Side-chain changes in a nanobody against the chaperone NapD

The target was the chaperone NapD from Oxalobacteraceae: MLPPSVARSAQDDTDIHIAGLIVHASRTELAAVRSHIALLPKAIVHAADADGRMVVTLETDSSQRALDCMDALRALPGVLNVALVYQHAEPAAAMDEEVE

The starting binder was a nanobody (VHH): QVQLQESGGGLVQAGGSLRLSCTTSGFTFSDYAFSWFRQAPGEEREFVGAINGGSGRTDYADSVKGRFTISRDNAKNTFYLQMNSLKTEDTAVYYCAALDLRPFLYTRGGSYNYWGQGTQVTVSS

Modelled complex:
Amino acid sequence: MLPPSVARSAQDDTDIHIAGLIVHASRTELAAVRSHIALLPKAIVHAADADGRMVVTLETDSSQRALDCMDALRALPGVLNVALVYQHAEPAAAMDEEVE
Amino acid sequence: QVQLQESGGGLVQAGGSLRLSCTTSGFTFSDYAFSWFRQAPGEEREFVGAINGGSGRTDYADSVKGRFTISRDNAKNTFYLQMNSLKTEDTAVYYCAALDLRPFLYTRGGSYNYWGQGTQVTVSS
């Protein structure tokens, strides 16, 4: 089964893109990495284990921005790996109108 | 030119309080997270807590939650670490640091972590 489809049309710059990631940090940097990700306004750390692996979701305004964020995460001190595990997009206007 | 400078360290009795300052220059606050770390002799550097320079949201290491608070004063370009209920194990050199958030916020670019020179905090029993 394919992951949820991501529409790639002329609307890419108006869609909300959600990426699910596994971020692996060294044990010594785990607390700093986790907190810095948690402080980002469009990122959520869902879980972290003792080995330094974190489940993270990112919300961005384009697929390129999500890739850039993954590269930025890989550049953080103590980050050993960043793997994309799912991705999808929704039109931003529809989401804004439905959120209370 | 970006700079970070810690101040406010000193000697304090256990149970006491102390406030550290991190004076910054050259930062656009909303582009950075500011963090406190500490290092005791012979130990690895330990994360203490961080503040998002734009939103003011904070997060802390478990060892200091409920005792330490990070705040900001944008008019003075300064971030603070208020340390209450101090214990002898809080003895360390405390460093402030900045992490460039711009790669996460809009486009690639920006600089990596910046560090201050450190300020000594000694807690006597």
């Amino acid at each position: 089964m394919l992951p949820p489809s991501v529409a790639r049309s002329a609307q890419d710059d108006t869609d909300i893109h959600i990426a699910g990631l596994i971020v692996h940090a060294s044990r010594t940097e785990l607390a700093a990495v986790r907190s810095h990700i948690a402080l980002l306004p469009k990122a959520i750390v869902h879980a972290a284990d003792a080995d330094g692996r974190m489940v993270v979701t990112l919300e961005t305004d384009s697929s390129q921005r999500a890739l850039d964020c993954m590269d930025a995460l890989r550049a953080l001190p103590g980050v050993l790996n960043v793997a994309l595990v799912y991705q999808h997009a929704e039109p931003a206007a529809a989401m804004d109108e439905e959120v209370e | 030119q970006v700079q970070l400078q810690e101040s406010g360290g000193g000697l304090v009795q256990a149970g006491g309080s102390l406030r550290l300052s991190c004076t910054t220059s050259g930062f656009t606050f909303s582009d950075y997270a500011f963090s406190w770390f500490r290092q005791a002799p012979g130990e690895e550097r330990e994360f203490v807590g961080a503040i998002n320079g734009g939103s003011g949201r904070t997060d802390y290491a478990d060892s200091v939650k409920g005792r330490f608070t990070i705040s900001r004063d944008n008019a003075k370009n300064t971030f603070y670490l208020q340390m209450n209920s101090l214990k002898t194990e809080d003895t360390a050199v405390y460093y402030c640091a900045a992490l460039d958030l711009r790669p996460f916020l809009y486009t690639r670019g920006g600089s990596y972590n910046y560090w201050g020179q450190g300020t000594q905090v000694t807690v006597s029993s």

The site was largely helical. One stretch of NapD ran from T28 through H36 and L39 into a loop bearing L40 and P41, and another ran from R65 through A72 and A75 into a loop bearing L76 and P77. The nanobody's framework, CDR1 and CDR2 met the first stretch, while CDR3 reached across both. Residues are numbered sequentially along each chain, not by an antibody scheme.

All structures and outcomes here were computed, and none was measured. Each design was made from, and compared with, the best one so far, called the template.

1. L99Q, in CDR3, was predicted to bind more weakly. The leucine had rested against NapD H36 and L76, bridging the two stretches of the site. With glutamine the nanobody could not be placed reliably on the target, perhaps because a polar amide is costly to bury where a hydrocarbon sat.

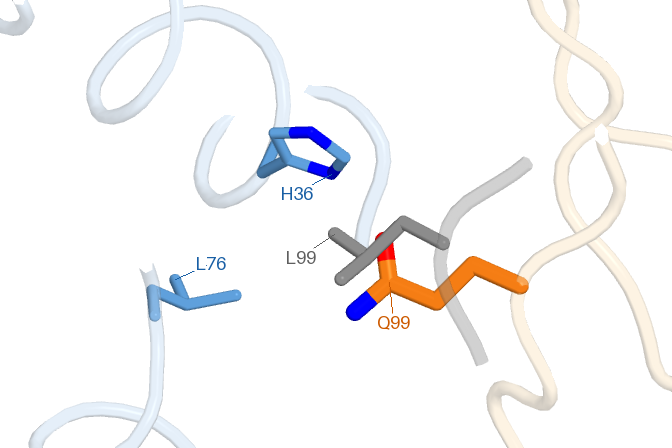
L99Q beside NapD H36 and L76, with the old side chain in gray, the new one in orange and target residues in blue. Each close-up shows one of several predicted models, with close polar atoms joined by dashes; the description keeps to bonds found in a majority of the models.

2. The CDR3 change P103R was predicted to be harmful. Proline had lain against NapD A72, and the arginine design gave no dependable model of the complex. A long, charged side chain may have suited that small nonpolar surface poorly, and the loop may also have missed proline's rigidity.

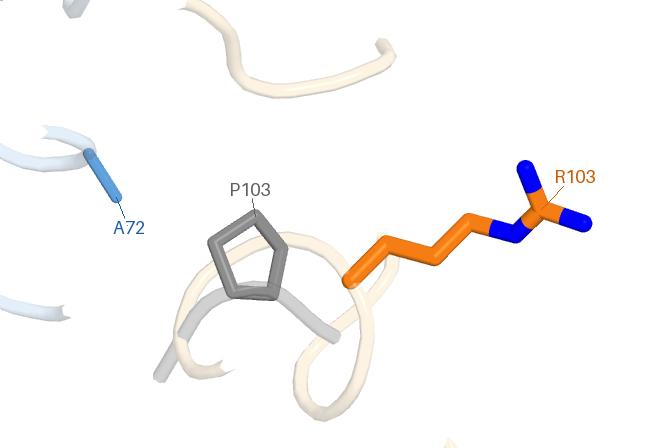
P103R shown with NapD A72.

3. The design carrying F104Y, in CDR3, was expected to be a weaker binder. The phenyl ring had nestled among NapD L40, C69, A72, L73 and L76. Tyrosine added only a hydroxyl, yet the binding geometry became uncertain, suggesting that this hydrophobic patch lacked either room or a partner for a polar group.

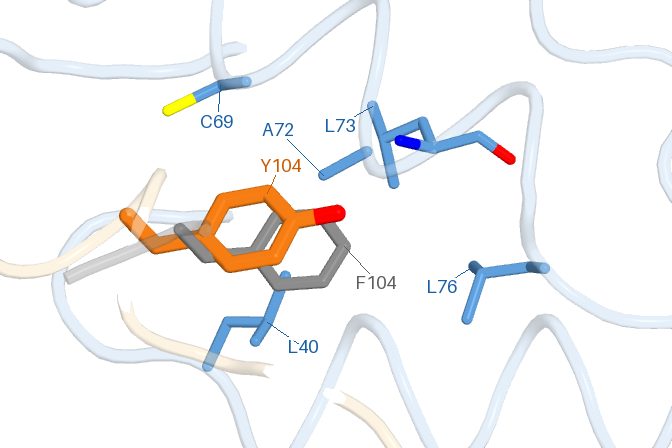
F104Y among NapD L40, C69, A72, L73 and L76.

4. With F104T, the nanobody was predicted to bind more weakly. No trustworthy arrangement emerged, but a short, partly polar threonine probably could not span the patch that phenylalanine had covered. Both replacements were consistent with a need for a large, wholly nonpolar side chain here.

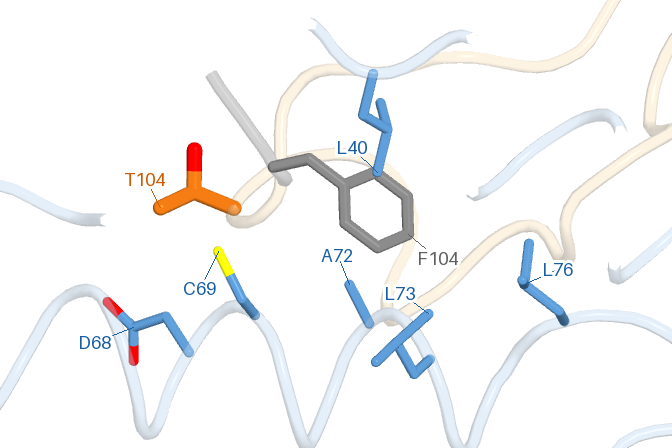
F104T laid onto the template's pose, with NapD L40, D68, C69, A72, L73 and L76.

5. L99G was predicted to be harmful. Glycine removed the side chain that had met NapD H36 and L76, and the nanobody's position was left in doubt. Added loop flexibility may have contributed, although the loss of leucine's nonpolar surface would account for both this result and that of glutamine.

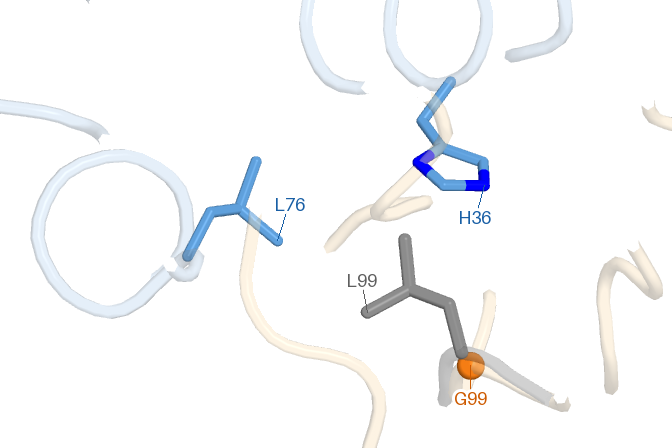
L99G laid onto the template's pose, with NapD H36 and L76.

6. In CDR2, I51T was predicted to be harmless but no improvement, and it was not kept. Isoleucine had only grazed NapD L39, and threonine did the same. So marginal a contact apparently tolerated a smaller, more polar residue.

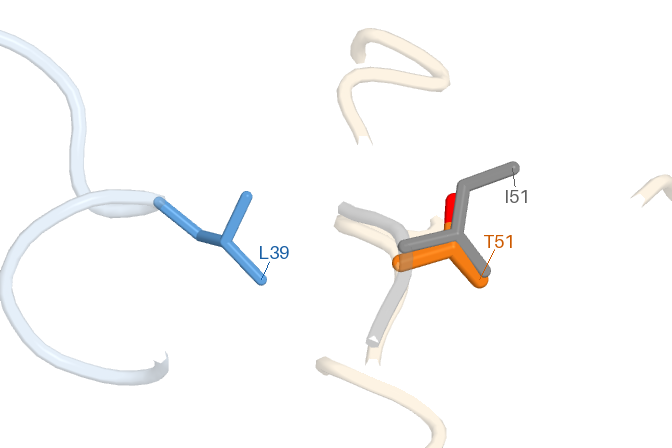
I51T near NapD L39.

7. S35A, in the nanobody's CDR1, was expected to give a weaker binder. The serine had formed a hydrogen bond with NapD H36, and with alanine the complex could not be modelled with confidence. Since the two residues differ only by a hydroxyl, the loss of that bond was a plausible cause.

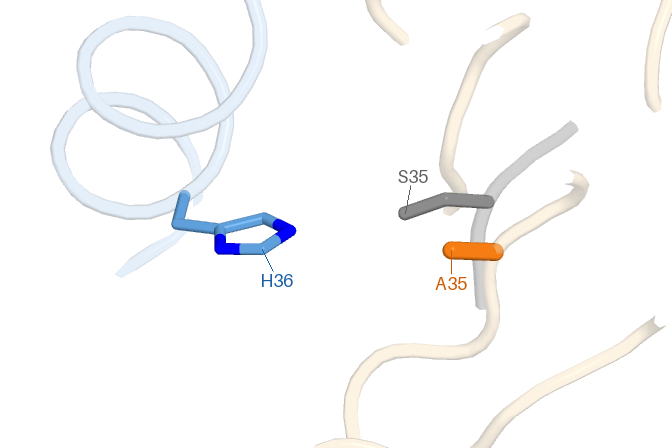
The nanobody's S35A beside NapD H36.

8. The CDR3 change S111V was predicted to be helpful. Serine had made no consistent contact with the target, whereas valine settled against NapD A72, A75 and L76. Its branched hydrocarbon probably extended the nonpolar surface already buried by the nanobody's F104. Framework E44 also gained a contact with NapD T28, and this design became the template.

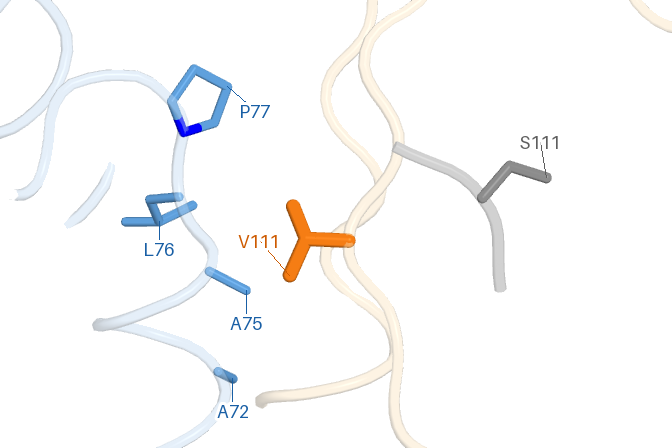
S111V with NapD A72, A75, L76 and P77, the old binder laid onto the new pose.

9. With N113Q, also in CDR3, the nanobody was predicted to bind far more tightly. Asparagine had pressed against NapD P77, while the longer glutamine only brushed P77 and H36. The model also lost the hydrogen bonds from nanobody S35 to NapD H36 and from the nanobody's L105 backbone to NapD R65. The contacts therefore did not explain the large gain. N113Q joined S111V in the template.

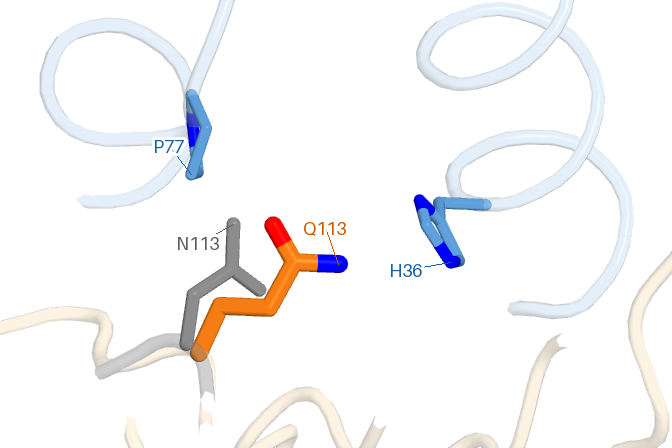
N113Q with NapD H36 and P77.

10. A33I, in CDR1, left predicted binding about the same. Alanine had scarcely reached NapD H36, while isoleucine lay against both H36 and L39. Elsewhere, nanobody R57 and F104 picked up contacts with NapD L39 and C69, respectively. The extra contact brought no evident benefit, and the template stood.

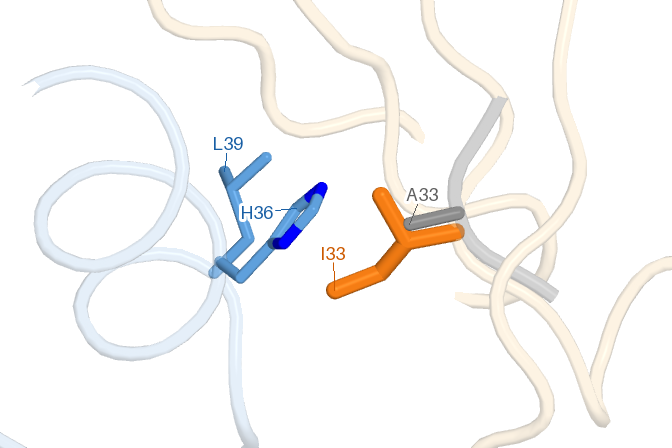
A33I beside NapD H36 and L39.

11. The CDR2 change D59E was predicted to be neutral. Aspartate had sat against NapD S35 and hydrogen-bonded to it. Glutamate, one methylene longer, lost the bond but touched NapD S35, A38 and L39, and nanobody N52 also came to rest on L39. The broader contact may have offset the lost bond, and the change was not adopted.

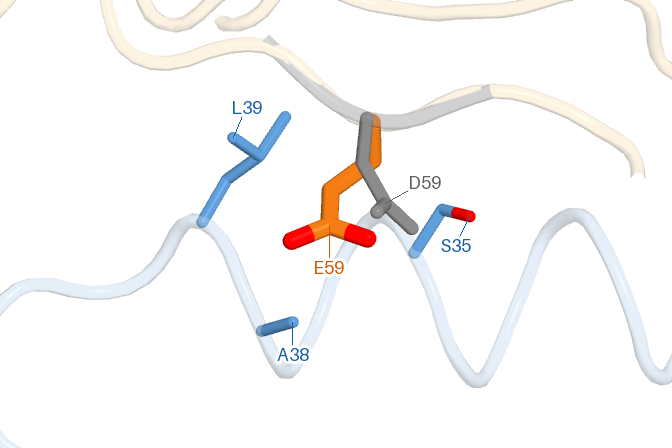
D59E with NapD S35, A38 and L39.

12. A design combining A33I in CDR1 with L101I and T107Y in CDR3 was expected to be a stronger binder. I33 again covered NapD H36 and L39, I101 kept leucine's contact with NapD L40, and Y107, like the threonine before it, only skimmed NapD R65. Nanobody R57, F104 and Q113 gained contacts with NapD L39, C69 and P77, respectively. A33I had been neutral alone and the other changes were not tried separately, so none could be given the credit. All three entered the template.

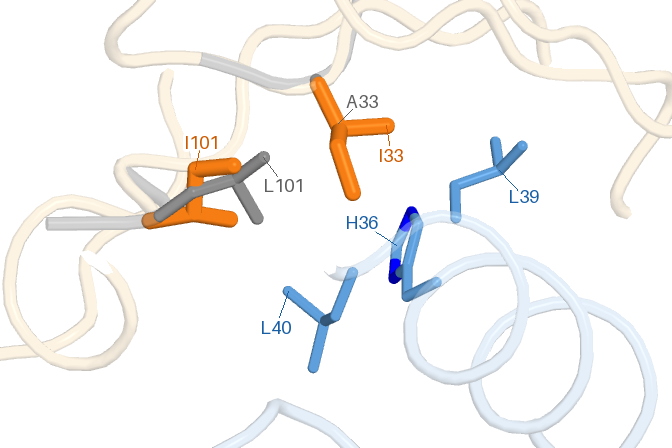
A33I and L101I with NapD H36, L39 and L40.

13. I51L made no appreciable difference to predicted binding and was set aside. Leucine, like isoleucine, remained at the fringe of NapD L39. As with threonine earlier, the position seemed too peripheral for a modest change of shape to matter.

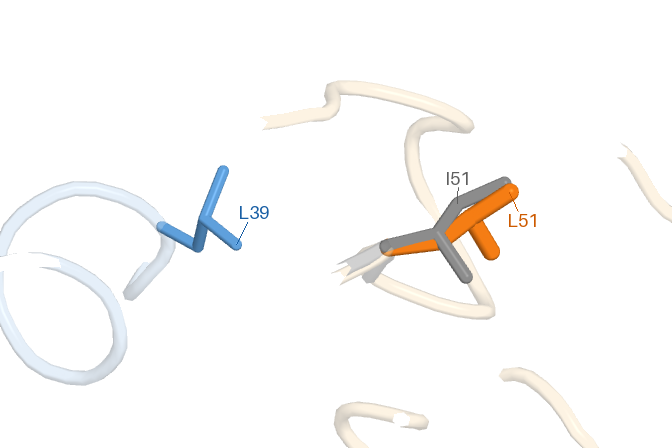
I51L near NapD L39.

14. R57T, in CDR2, was predicted to be harmless, with no gain to carry forward. Arginine had hydrogen-bonded to the backbone of NapD A38 and leaned on L39. Threonine retained only the L39 contact, which suggested that the hydrogen bond contributed little.

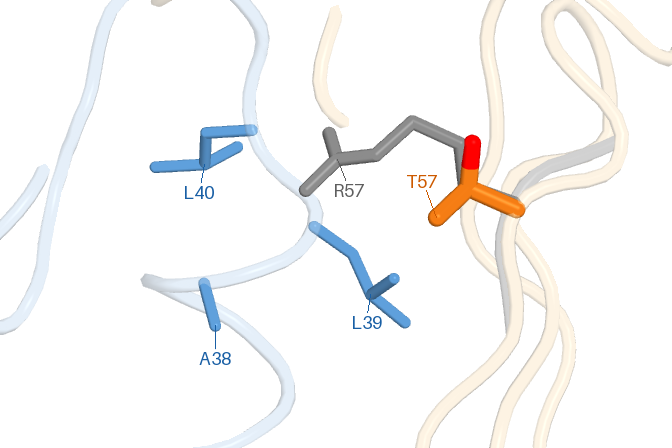
R57T with NapD A38, L39 and L40.

15. With I51Y in CDR2 and P103W and V111L in CDR3, the nanobody was predicted to bind far more weakly. In the template, I51 and P103 had made only glancing contact with NapD L39 and A72, respectively, while V111 fitted against A72, A75 and L76. The new design had no reliable placement. Every change enlarged a side chain, so crowding was plausible, but no single one could be blamed. None was kept.

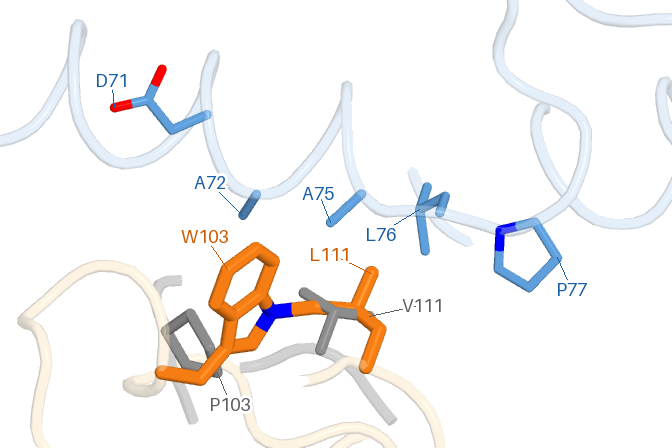
V111L and P103W with NapD D71, A72, A75, L76 and P77.

16. The R57S design was expected to bind about as well as the template, which was retained. Serine gave up the hydrogen bond to NapD A38 and most of the contact with L39, while framework R45 formed a salt bridge with NapD E29. That bridge may have compensated, but the threonine result also implied that arginine was dispensable.

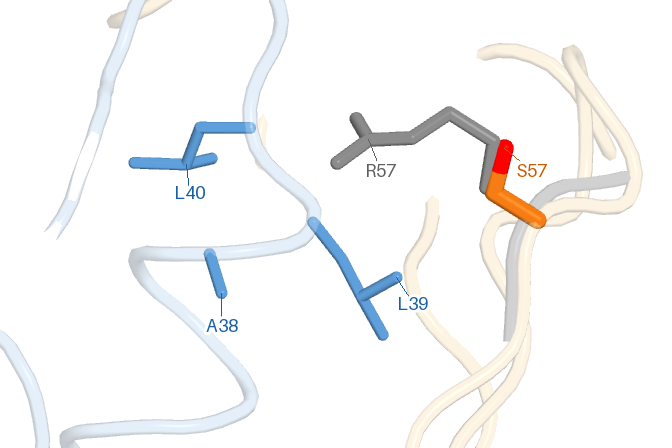
R57S with NapD A38, L39 and L40.

17. The CDR1 change S35H was predicted to be harmful and was not kept. In this template the serine was again hydrogen-bonded to NapD H36. Histidine also made such a bond and rested against H36 besides, so the contacts alone did not explain the decline. Taken with the alanine result, it suggested a position suited to a side chain both small and polar.

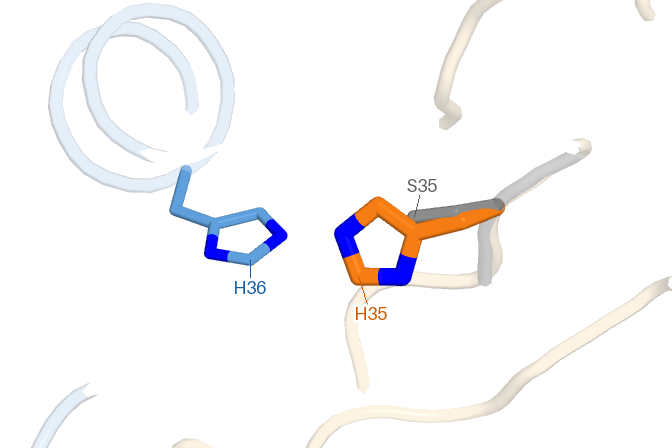
The nanobody's S35H beside NapD H36.

Design 12 was the best overall and was predicted to bind far more tightly than the starting nanobody. It carried A33I, L101I, T107Y, S111V and N113Q: QVQLQESGGGLVQAGGSLRLSCTTSGFTFSDYIFSWFRQAPGEEREFVGAINGGSGRTDYADSVKGRFTISRDNAKNTFYLQMNSLKTEDTAVYYCAALDIRPFLYYRGGVYQYWGQGTQVTVSS

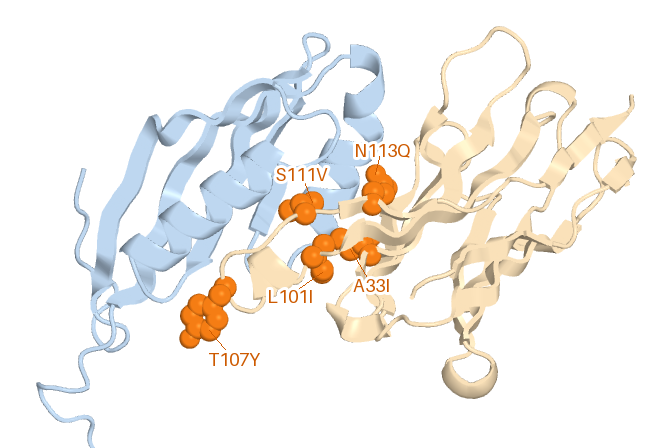
The final complex, with NapD in pale blue, the nanobody in pale orange and the side chains that differ from the start as orange spheres.

The predictions favored a binder that covered NapD's nonpolar surface with well-fitted hydrophobic side chains from CDR3. Phenylalanine at 104 occupied the patch formed by NapD L40, C69, A72, L73 and L76, leucine at 99 spanned H36, L76 and P77, and valine at 111 met A72, A75 and L76. Proline was preferred to arginine at 103, and glutamine was strongly preferred to asparagine at 113, for reasons the contacts did not reveal. In CDR1, position 35 was best served by a small hydrogen-bonding serine facing NapD H36. The binder's I33, I101 and Y107 were supported only as a set, and its framework F37 and F47, which lay on the helix around NapD A32, were never varied.

CDR2 positions 51, 57 and 59 tolerated the single changes tried, without gain. The predictions argued against adding polarity or removing bulk at 99 and 104, against alanine or histidine at 35, and against enlarging 51, 103 and 111 together.